# Side-chain replacements in a nanobody against a WYL domain-containing protein

The surface that the binder covers on its target, a bacterial WYL domain-containing protein, is built from strands and adjoining loops, with nonpolar side chains lying among charged and polar ones. The binder is a nanobody of 112 residues, numbered sequentially along the chain rather than by an antibody scheme. All structures and binding outcomes here are computational predictions, not measurements.

Target sequence: MDRDIRRAIANKRLIELLYESKRRVAEPHDYGIQKGAAKLLVYQVGGESSSRIPGWKHLDVAKIERLVVLDQAFRGSRGAAHRHHKSWDVLFARVE

Starting nanobody: EVQLVESGGGLVQAGGSLRLSCVASGISSDLYRMAWYRQPPGNERDWVATILGGSTLYADSVKGRFTVSRDNAKNTLYLQMNSLEPEDTATYYCWDVDADIWGQGTLVTVSS

Folding the sequences together gives this model.
Amino acid sequence: MDRDIRRAIANKRLIELLYESKRRVAEPHDYGIQKGAAKLLVYQVGGESSSRIPGWKHLDVAKIERLVVLDQAFRGSRGAAHRHHKSWDVLFARVE
Amino acid sequence: EVQLVESGGGLVQAGGSLRLSCVASGISSDLYRMAWYRQPPGNERDWVATILGGSTLYADSVKGRFTVSRDNAKNTLYLQMNSLEPEDTATYYCWDVDADIWGQGTLVTVSS
Repeated sequence: MDRDIRRAIANKRLIELLYESKRRVAEPHDYGIQKGAAKLLVYQVGGESSSRIPGWKHLDVAKIERLVVLDQAFRGSRGAAHRHHKSWDVLFARVE
Repeated sequence: EVQLVESGGGLVQAGGSLRLSCVASGISSDLYRMAWYRQPPGNERDWVATILGGSTLYADSVKGRFTVSRDNAKNTLYLQMNSLEPEDTATYYCWDVDADIWGQGTLVTVSS
């Protein structure tokens, strides 16, 4: 999973994943460690969620059950990603 | 600036078909990154389809019944809805993914 997340961010590829039993289609933006846990910041553009979509979602990587890197690309950073995560202990990847 | 206007909604019997249109105005070089959402009466907005370049991802509930297409000469995104069911009753919205712009919606009512 770690390699796939890093590749998707580096290549600006959409991801499809299962999180809390819900299928999500999203743009991966930031990936790293926050307060001892791996976190993934995405902008969800399709699928289902317990909160409103489209929009920013902070995912606990440990709760991602299945992740697939899609062939489809996205434009890159939405320019506000850093404003949704103010403190990364370790930043592994950030989309440009 | 991008503006989106949906049309084509109305009353239709179960099993029937409708085609919705979403007309884009302004600069729309990214018409290929679009989505359809719907909001059933009294419920939260649901995802219908996401269009990313040359491919489309559909919600399971509409897969095989709904088809997205584009006419770039008319700056129009279409949603062809076949085999309509009462559960498809909703206000349908188009969304430009990159511009983060929504249309005002068009109401579809499917009677049994």

In the starting model, the nanobody's Y37 and T50 hydrogen-bond to the backbone of target V45, and its W47 lies over target G46 and G47. CDR2 reaches target L14, V25 and Q72, while CDR3 extends from P54 to R75 and R78. Each mutant is made from the running best, initially this design, and compared with it.

## R33->F

Provided R33->F is present, the binder's hold on the target is predicted to loosen. In CDR1, phenylalanine removes a positive charge close to target R75 and adds contact with target V45. Both changes look favorable, so the contacts do not explain the loss.

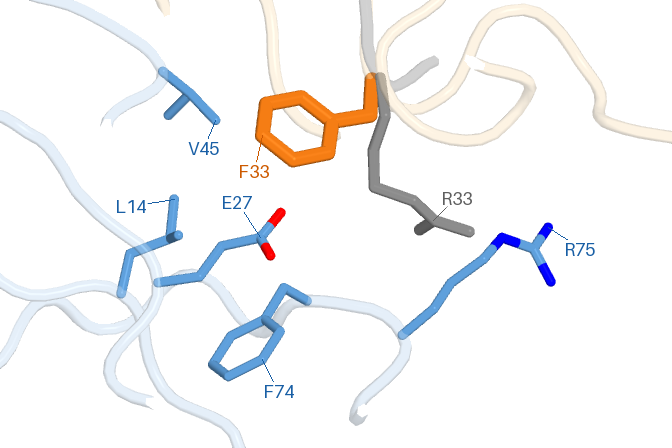
R33->F near target E27, V45 and R75, with the old side chain gray, the new one orange and target residues blue. In every panel, a dashed line is a polar contact in that particular model; the description keeps to bonds found in a majority of the models.

## S55->N and W95->F

It is S55->N with W95->F that is being evaluated, and the predicted result is a far looser binder than the running best. S55 in CDR2 originally hydrogen-bonds to target Q72, and W95 in CDR3 rests against target Y43, V45 and P54. The mutant cannot be placed reliably, and the pair alone does not reveal which replacement is responsible.

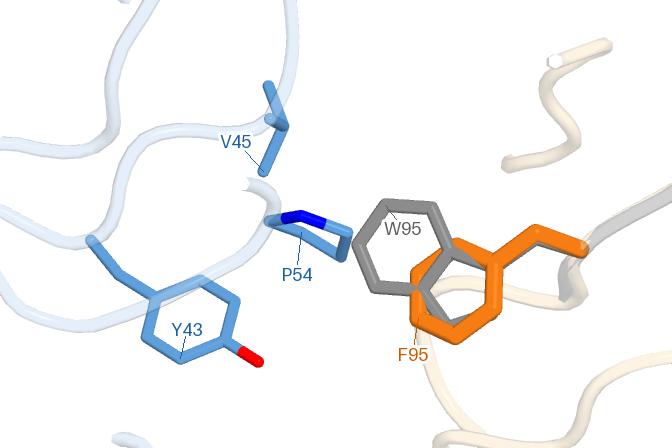
W95->F with target Y43, V45 and P54.

## D30->N

After D30->N, the predicted affinity is about the same. Neither side chain at this CDR1 position makes a steady contact with the target, which probably explains why the charge matters little. The running best keeps D30.

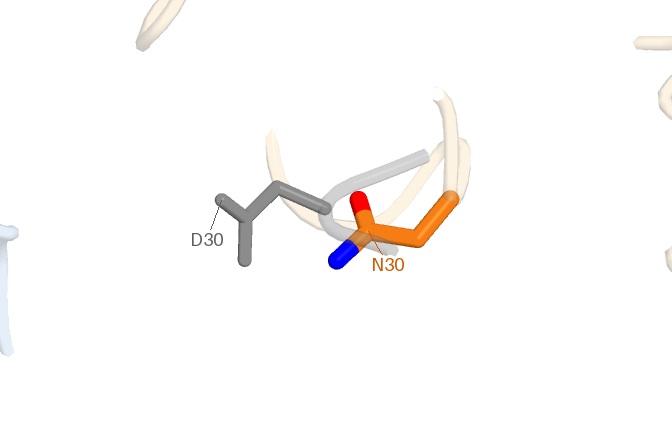
D30->N, with no target residue near enough to be drawn.

## D98->N

Should D98->N be adopted, the target is expected to be held more weakly. D98 in CDR3 forms a salt bridge with target R75. Asparagine stays against that arginine and makes a backbone hydrogen bond with it, but cannot pair with its charge. The lost bridge is a possible cause, though one replacement cannot establish it.

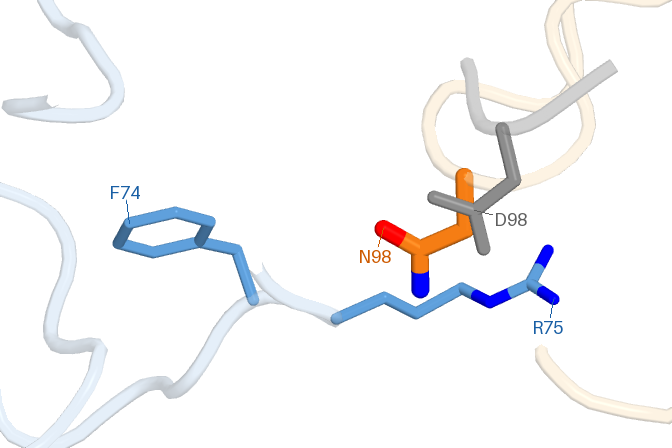
D98->N beside target F74 and R75.

## S55->I and V97->D

Together, S55->I and V97->D greatly weaken predicted binding, and no dependable bound arrangement emerges. Isoleucine cannot make the serine's hydrogen bond to target Q72. Aspartate puts a charge where V97 of CDR3 touches the nonpolar target V45 and shares a backbone hydrogen bond with target R78. Either could be costly.

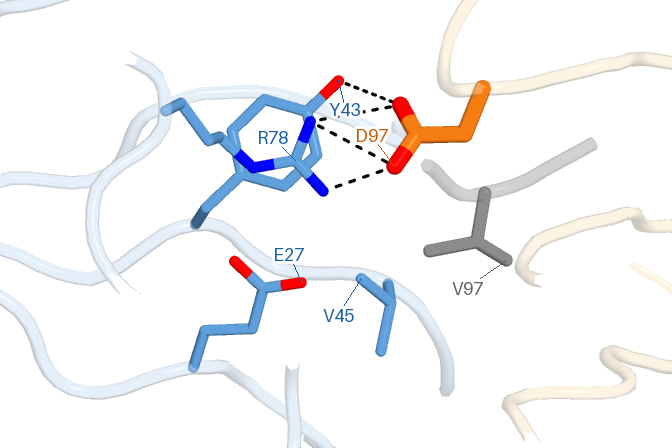
V97->D among target E27, Y43, V45 and R78.

## L57->P and D98->T

Relative to the running best, L57->P with D98->T makes the modelled interaction weaker. L57 in CDR2 lies against target V25, whereas proline only grazes R23 and V25 and also constrains the backbone. Threonine keeps contact with target R75 without the salt bridge. The two effects cannot be separated.

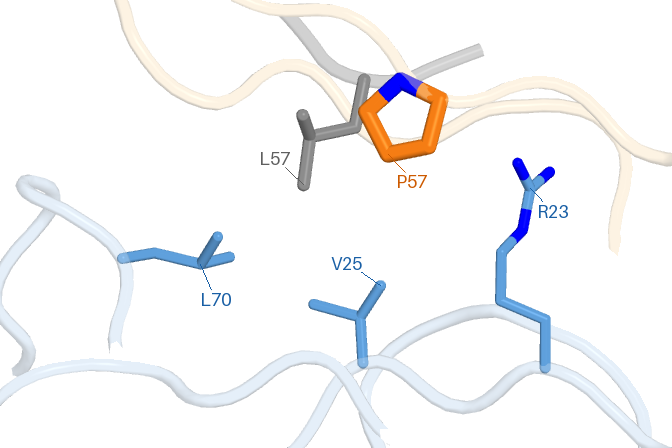
L57->P near target R23, V25 and L70.

## D98->S

Provided D98->S is present, the binder's predicted grip stays about the same. Like asparagine, serine gives up the salt bridge but touches target R75 and makes a backbone hydrogen bond with it. The bridge therefore appears dispensable, and the contacts do not explain why asparagine fares worse. D98 stays for now.

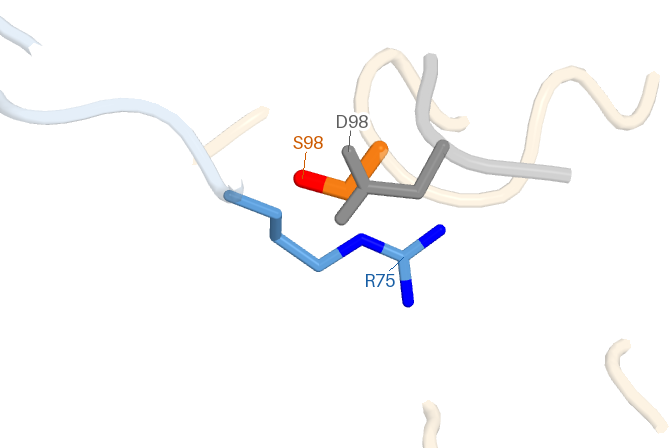
D98->S beside target R75.

## L52->W and S55->K

It is L52->W with S55->K that is being evaluated, and the mutant is computed to bind about as tightly as the running best. Tryptophan keeps the leucine's contacts with target L14 and Q72, reaches V45 and hydrogen-bonds to the A73 backbone. Lysine trades the hydrogen bond to Q72 for simple contact and a salt bridge with target D71. The added contacts bring no net gain, and neither CDR2 replacement is kept.

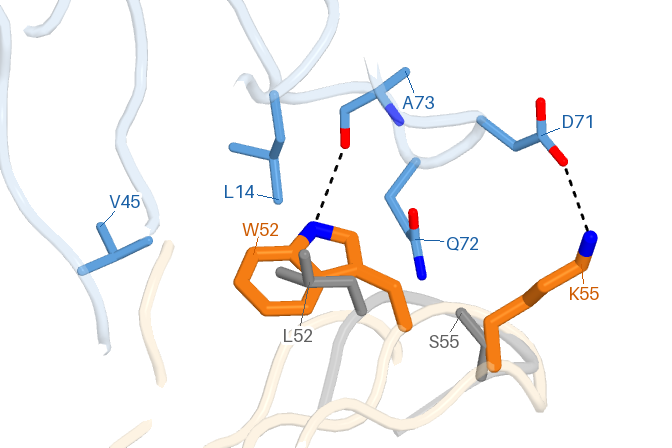
L52->W and S55->K with target L14, V45, D71, Q72 and A73.

## L52->K

After L52->K, the predicted affinity is far lower, and the binder's placement becomes uncertain. Lysine brings a charge to a position that lies against target L14 and Q72. Since the site accommodates tryptophan in the preceding pair, charge is a likelier obstacle than size.

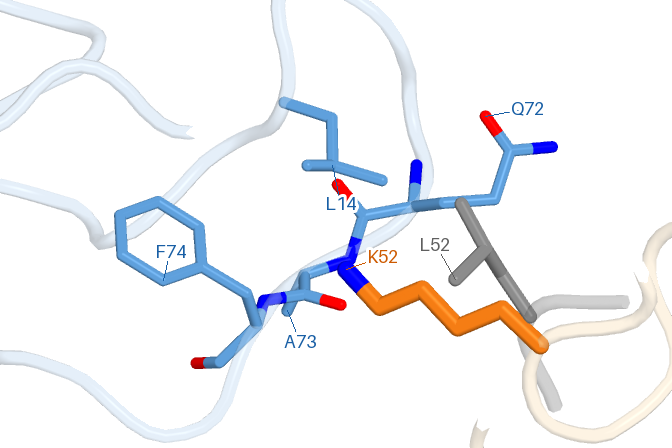
L52->K with target L14, Q72, A73 and F74.

## W95->F

Should W95->F be adopted alone, the target is expected to be held far more weakly, with no reliable bound model. Phenylalanine is still aromatic, but probably too small to span target Y43, V45 and P54 as tryptophan does. This replacement suffices to account for the earlier pair's loss, leaving the effect of S55->N unknown.

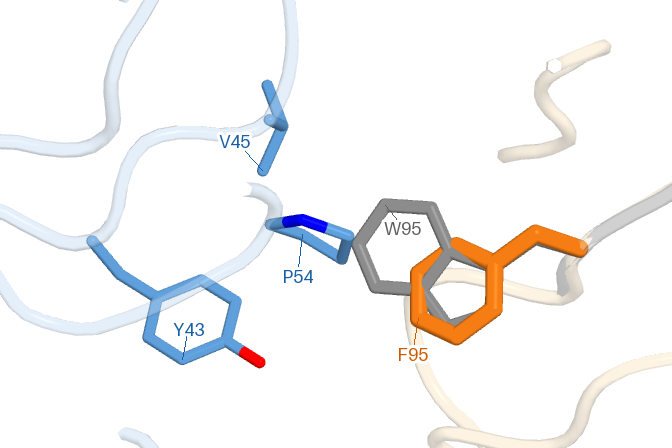
W95->F beside target Y43, V45 and P54.

## V97->D

On its own, V97->D sharply weakens predicted binding and leaves the complex ill-defined. A carboxylate replacing valine against target V45 would shed water without gaining much in return, and target E27 is also nearby. The earlier loss thus needs no contribution from S55->I.

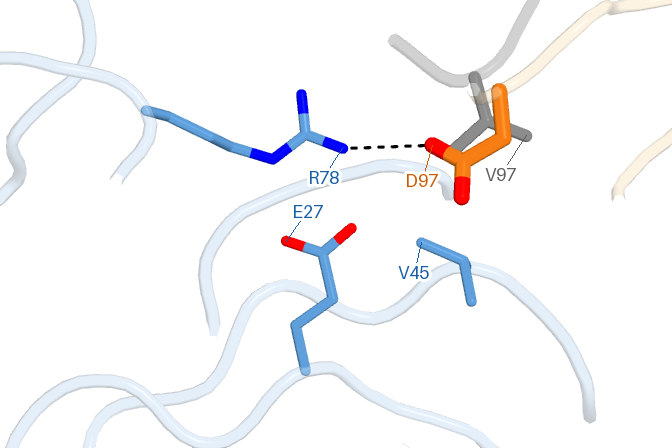
V97->D near target E27, V45 and R78.

## W95->M

Relative to the running best, W95->M makes the predicted interaction far weaker, again without a trustworthy placement. Methionine is hydrophobic but narrow and flexible. Taken with phenylalanine, it suggests that target Y43, V45 and P54 call for the broad, rigid indole ring, and that nonpolar character alone is insufficient.

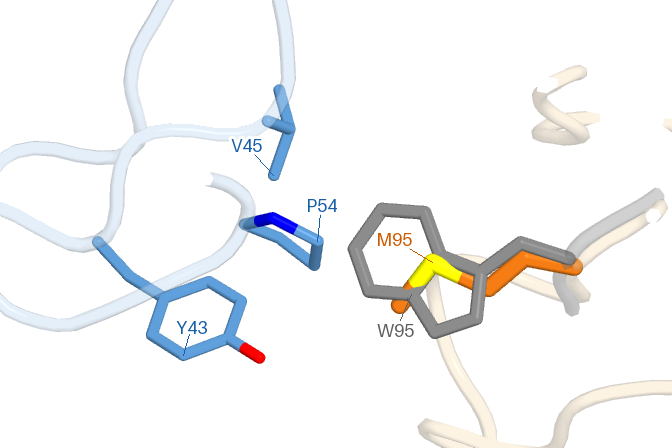
W95->M with target Y43, V45 and P54.

## D98->Y

Provided D98->Y is present, the binder's hold is predicted to tighten. The salt bridge goes, but the ring lies along target A73, F74 and R75, plausibly covering more of this loop than the smaller side chains can. Binder R33 now meets target Q72 and is no longer close to R75, while binder A99 gains a backbone hydrogen bond with R75. The gain comes despite the loss of the L57 contact with target V25 and the V97 bond to target R78, and despite binder D60 nearing the like charge of target E48. This mutant becomes the running best.

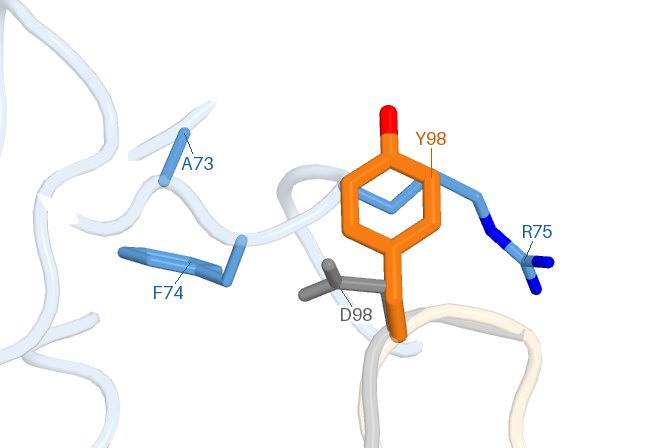
D98->Y with target A73, F74 and R75.

## G53->D and L57->H

It is G53->D with L57->H that is being evaluated, and the predicted result is a far looser binder with no well-defined position on the target. In the running best, G53 of CDR2 just brushes target Q72, and L57 rests against target R23. Aspartate may restrict a turn that glycine allows, or histidine may fit its site poorly, but neither is tested alone.

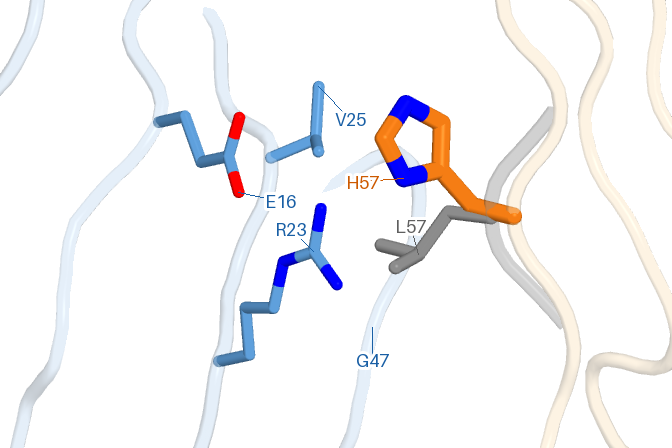
L57->H among target E16, R23, V25 and G47.

## R33->Y

After R33->Y, the computed affinity is far lower. R33 at this stage touches target Q72 and hydrogen-bonds to the A73 backbone. Tyrosine instead bonds to target E27 and meets F74, while binder W47, L52 and L57 lose contact with target E48, V25 and R23, respectively. Both rings tried here fare worse than arginine, suggesting that its long, flexible, polar side chain fits better.

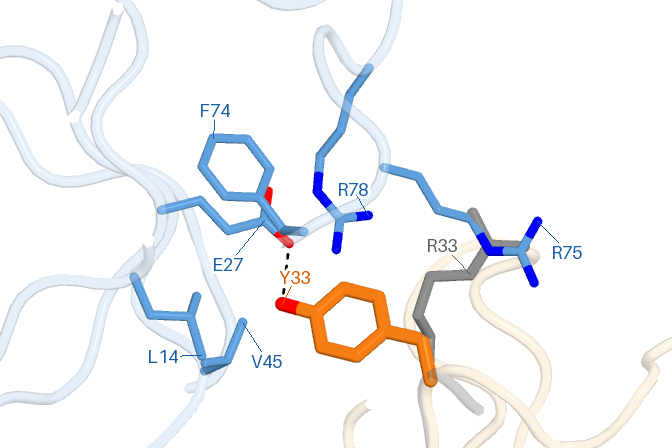
R33->Y near target L14, E27, F74 and R75.

## L52->V

Should L52->V be adopted, the target is expected to be held more tightly. Leucine here touches target V25 and Q72, whereas valine touches L70 and Q72, and binder T50 gains contact with target G46. The shorter side chain may let CDR2 settle closer while keeping the site nonpolar. V52 joins Y98 in the running best.

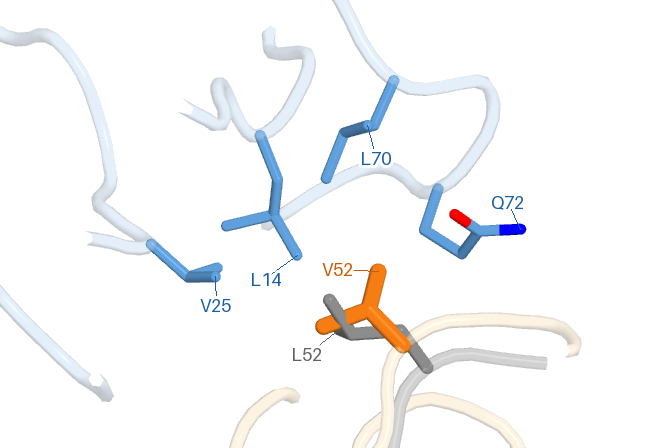
L52->V with target L14, V25, L70 and Q72.

## R33->Y and Y98->D

Combined, R33->Y and Y98->D weaken predicted binding. Y33 again exchanges target Q72 and A73 for E27 and F74, and D98 retains only R75 of the loop that tyrosine covers. The binder shifts, losing the T50 hydrogen bond to target V45 and the W47 contacts with target E48 and I53. New links from binder S55 to target Q72 and from binder D60 to target R23 evidently do not compensate.

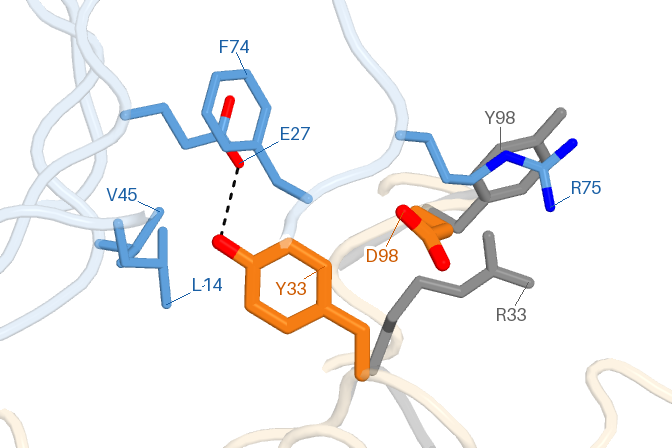
R33->Y and Y98->D with target E27, V45, F74 and R75.

## Y32->D and V97->I

Relative to the running best, Y32->D with V97->I makes the predicted interaction stronger. In CDR1, aspartate lies against target Q72, which tyrosine only skims. Isoleucine preserves the nonpolar contact with target V45 and may fill that space more fully, while binder V52 gains contact with target L14. Neither replacement can be credited separately, and both are carried forward.

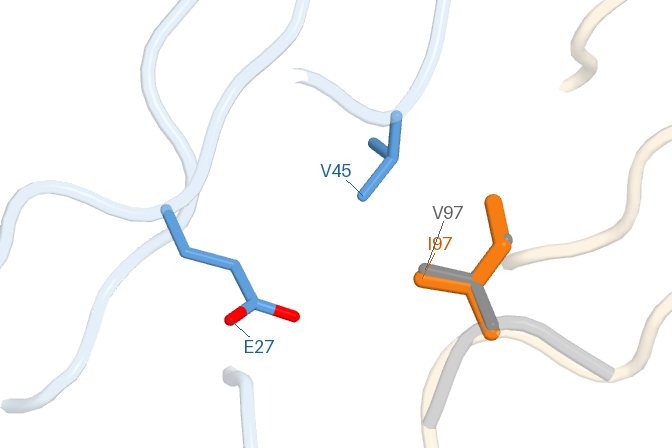
V97->I beside target E27 and V45.

## Y98->D

Provided Y98->D is present, the binder's hold is predicted to loosen greatly. Aspartate keeps contact with target R75 but gives up A73 and F74, and sits near the like charge of target E27. Binder R33 and V52 lose target Q72 and L70, respectively, although I97 gains a backbone hydrogen bond with target R78. The reversal supports the value of a ring along this loop, and Y98 stays.

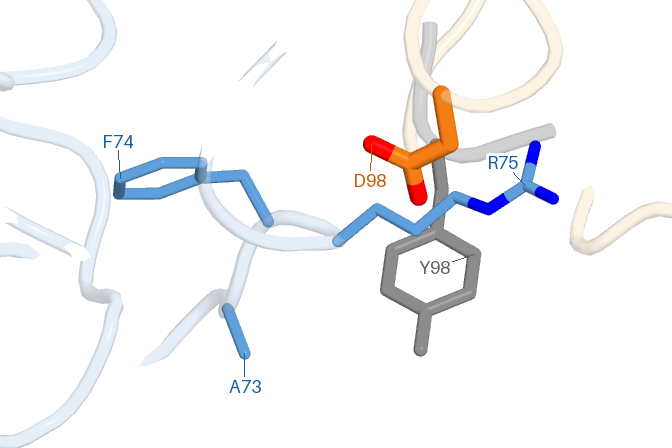
Y98->D with target A73, F74 and R75.

## The final design and what the target favors

The best design carries Y32->D, L52->V, V97->I and D98->Y. It is predicted to bind far better than the starting nanobody, and its interface is modelled with confidence.

Final nanobody: EVQLVESGGGLVQAGGSLRLSCVASGISSDLDRMAWYRQPPGNERDWVATIVGGSTLYADSVKGRFTVSRDNAKNTLYLQMNSLEPEDTATYYCWDIYADIWGQGTLVTVSS

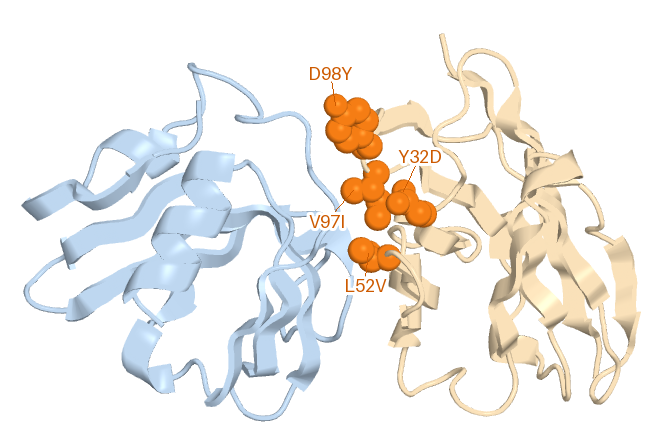
The final complex, with the target pale blue, the binder pale orange and side chains that differ from the start as orange spheres.

The predictions favor a nonpolar center over target V45 and P54, with tryptophan at binder position 95 and a branched aliphatic residue at 97. Along the target loop from Q72 to R75, they favor tyrosine at binder 98 over a charge partner for R75, and arginine at 33, which bonds to the A73 backbone. Binder 52 does best as a compact hydrophobe against target L14, L70 and Q72. Support for D32 and L57 comes only from paired replacements.

The framework completes the modelled interface, although its contribution is untested. Binder Y37 and T50 hydrogen-bond to the backbone of target V45, and W47 and W102 cover the target loop running to P54. Salt bridges join framework E44 and D46 to target R52, and D100 of CDR3 to target R78.

The predictions argue against smaller side chains at binder 95, aspartate at 97, lysine at 52, phenylalanine or tyrosine at 33, and a return to aspartate at 98.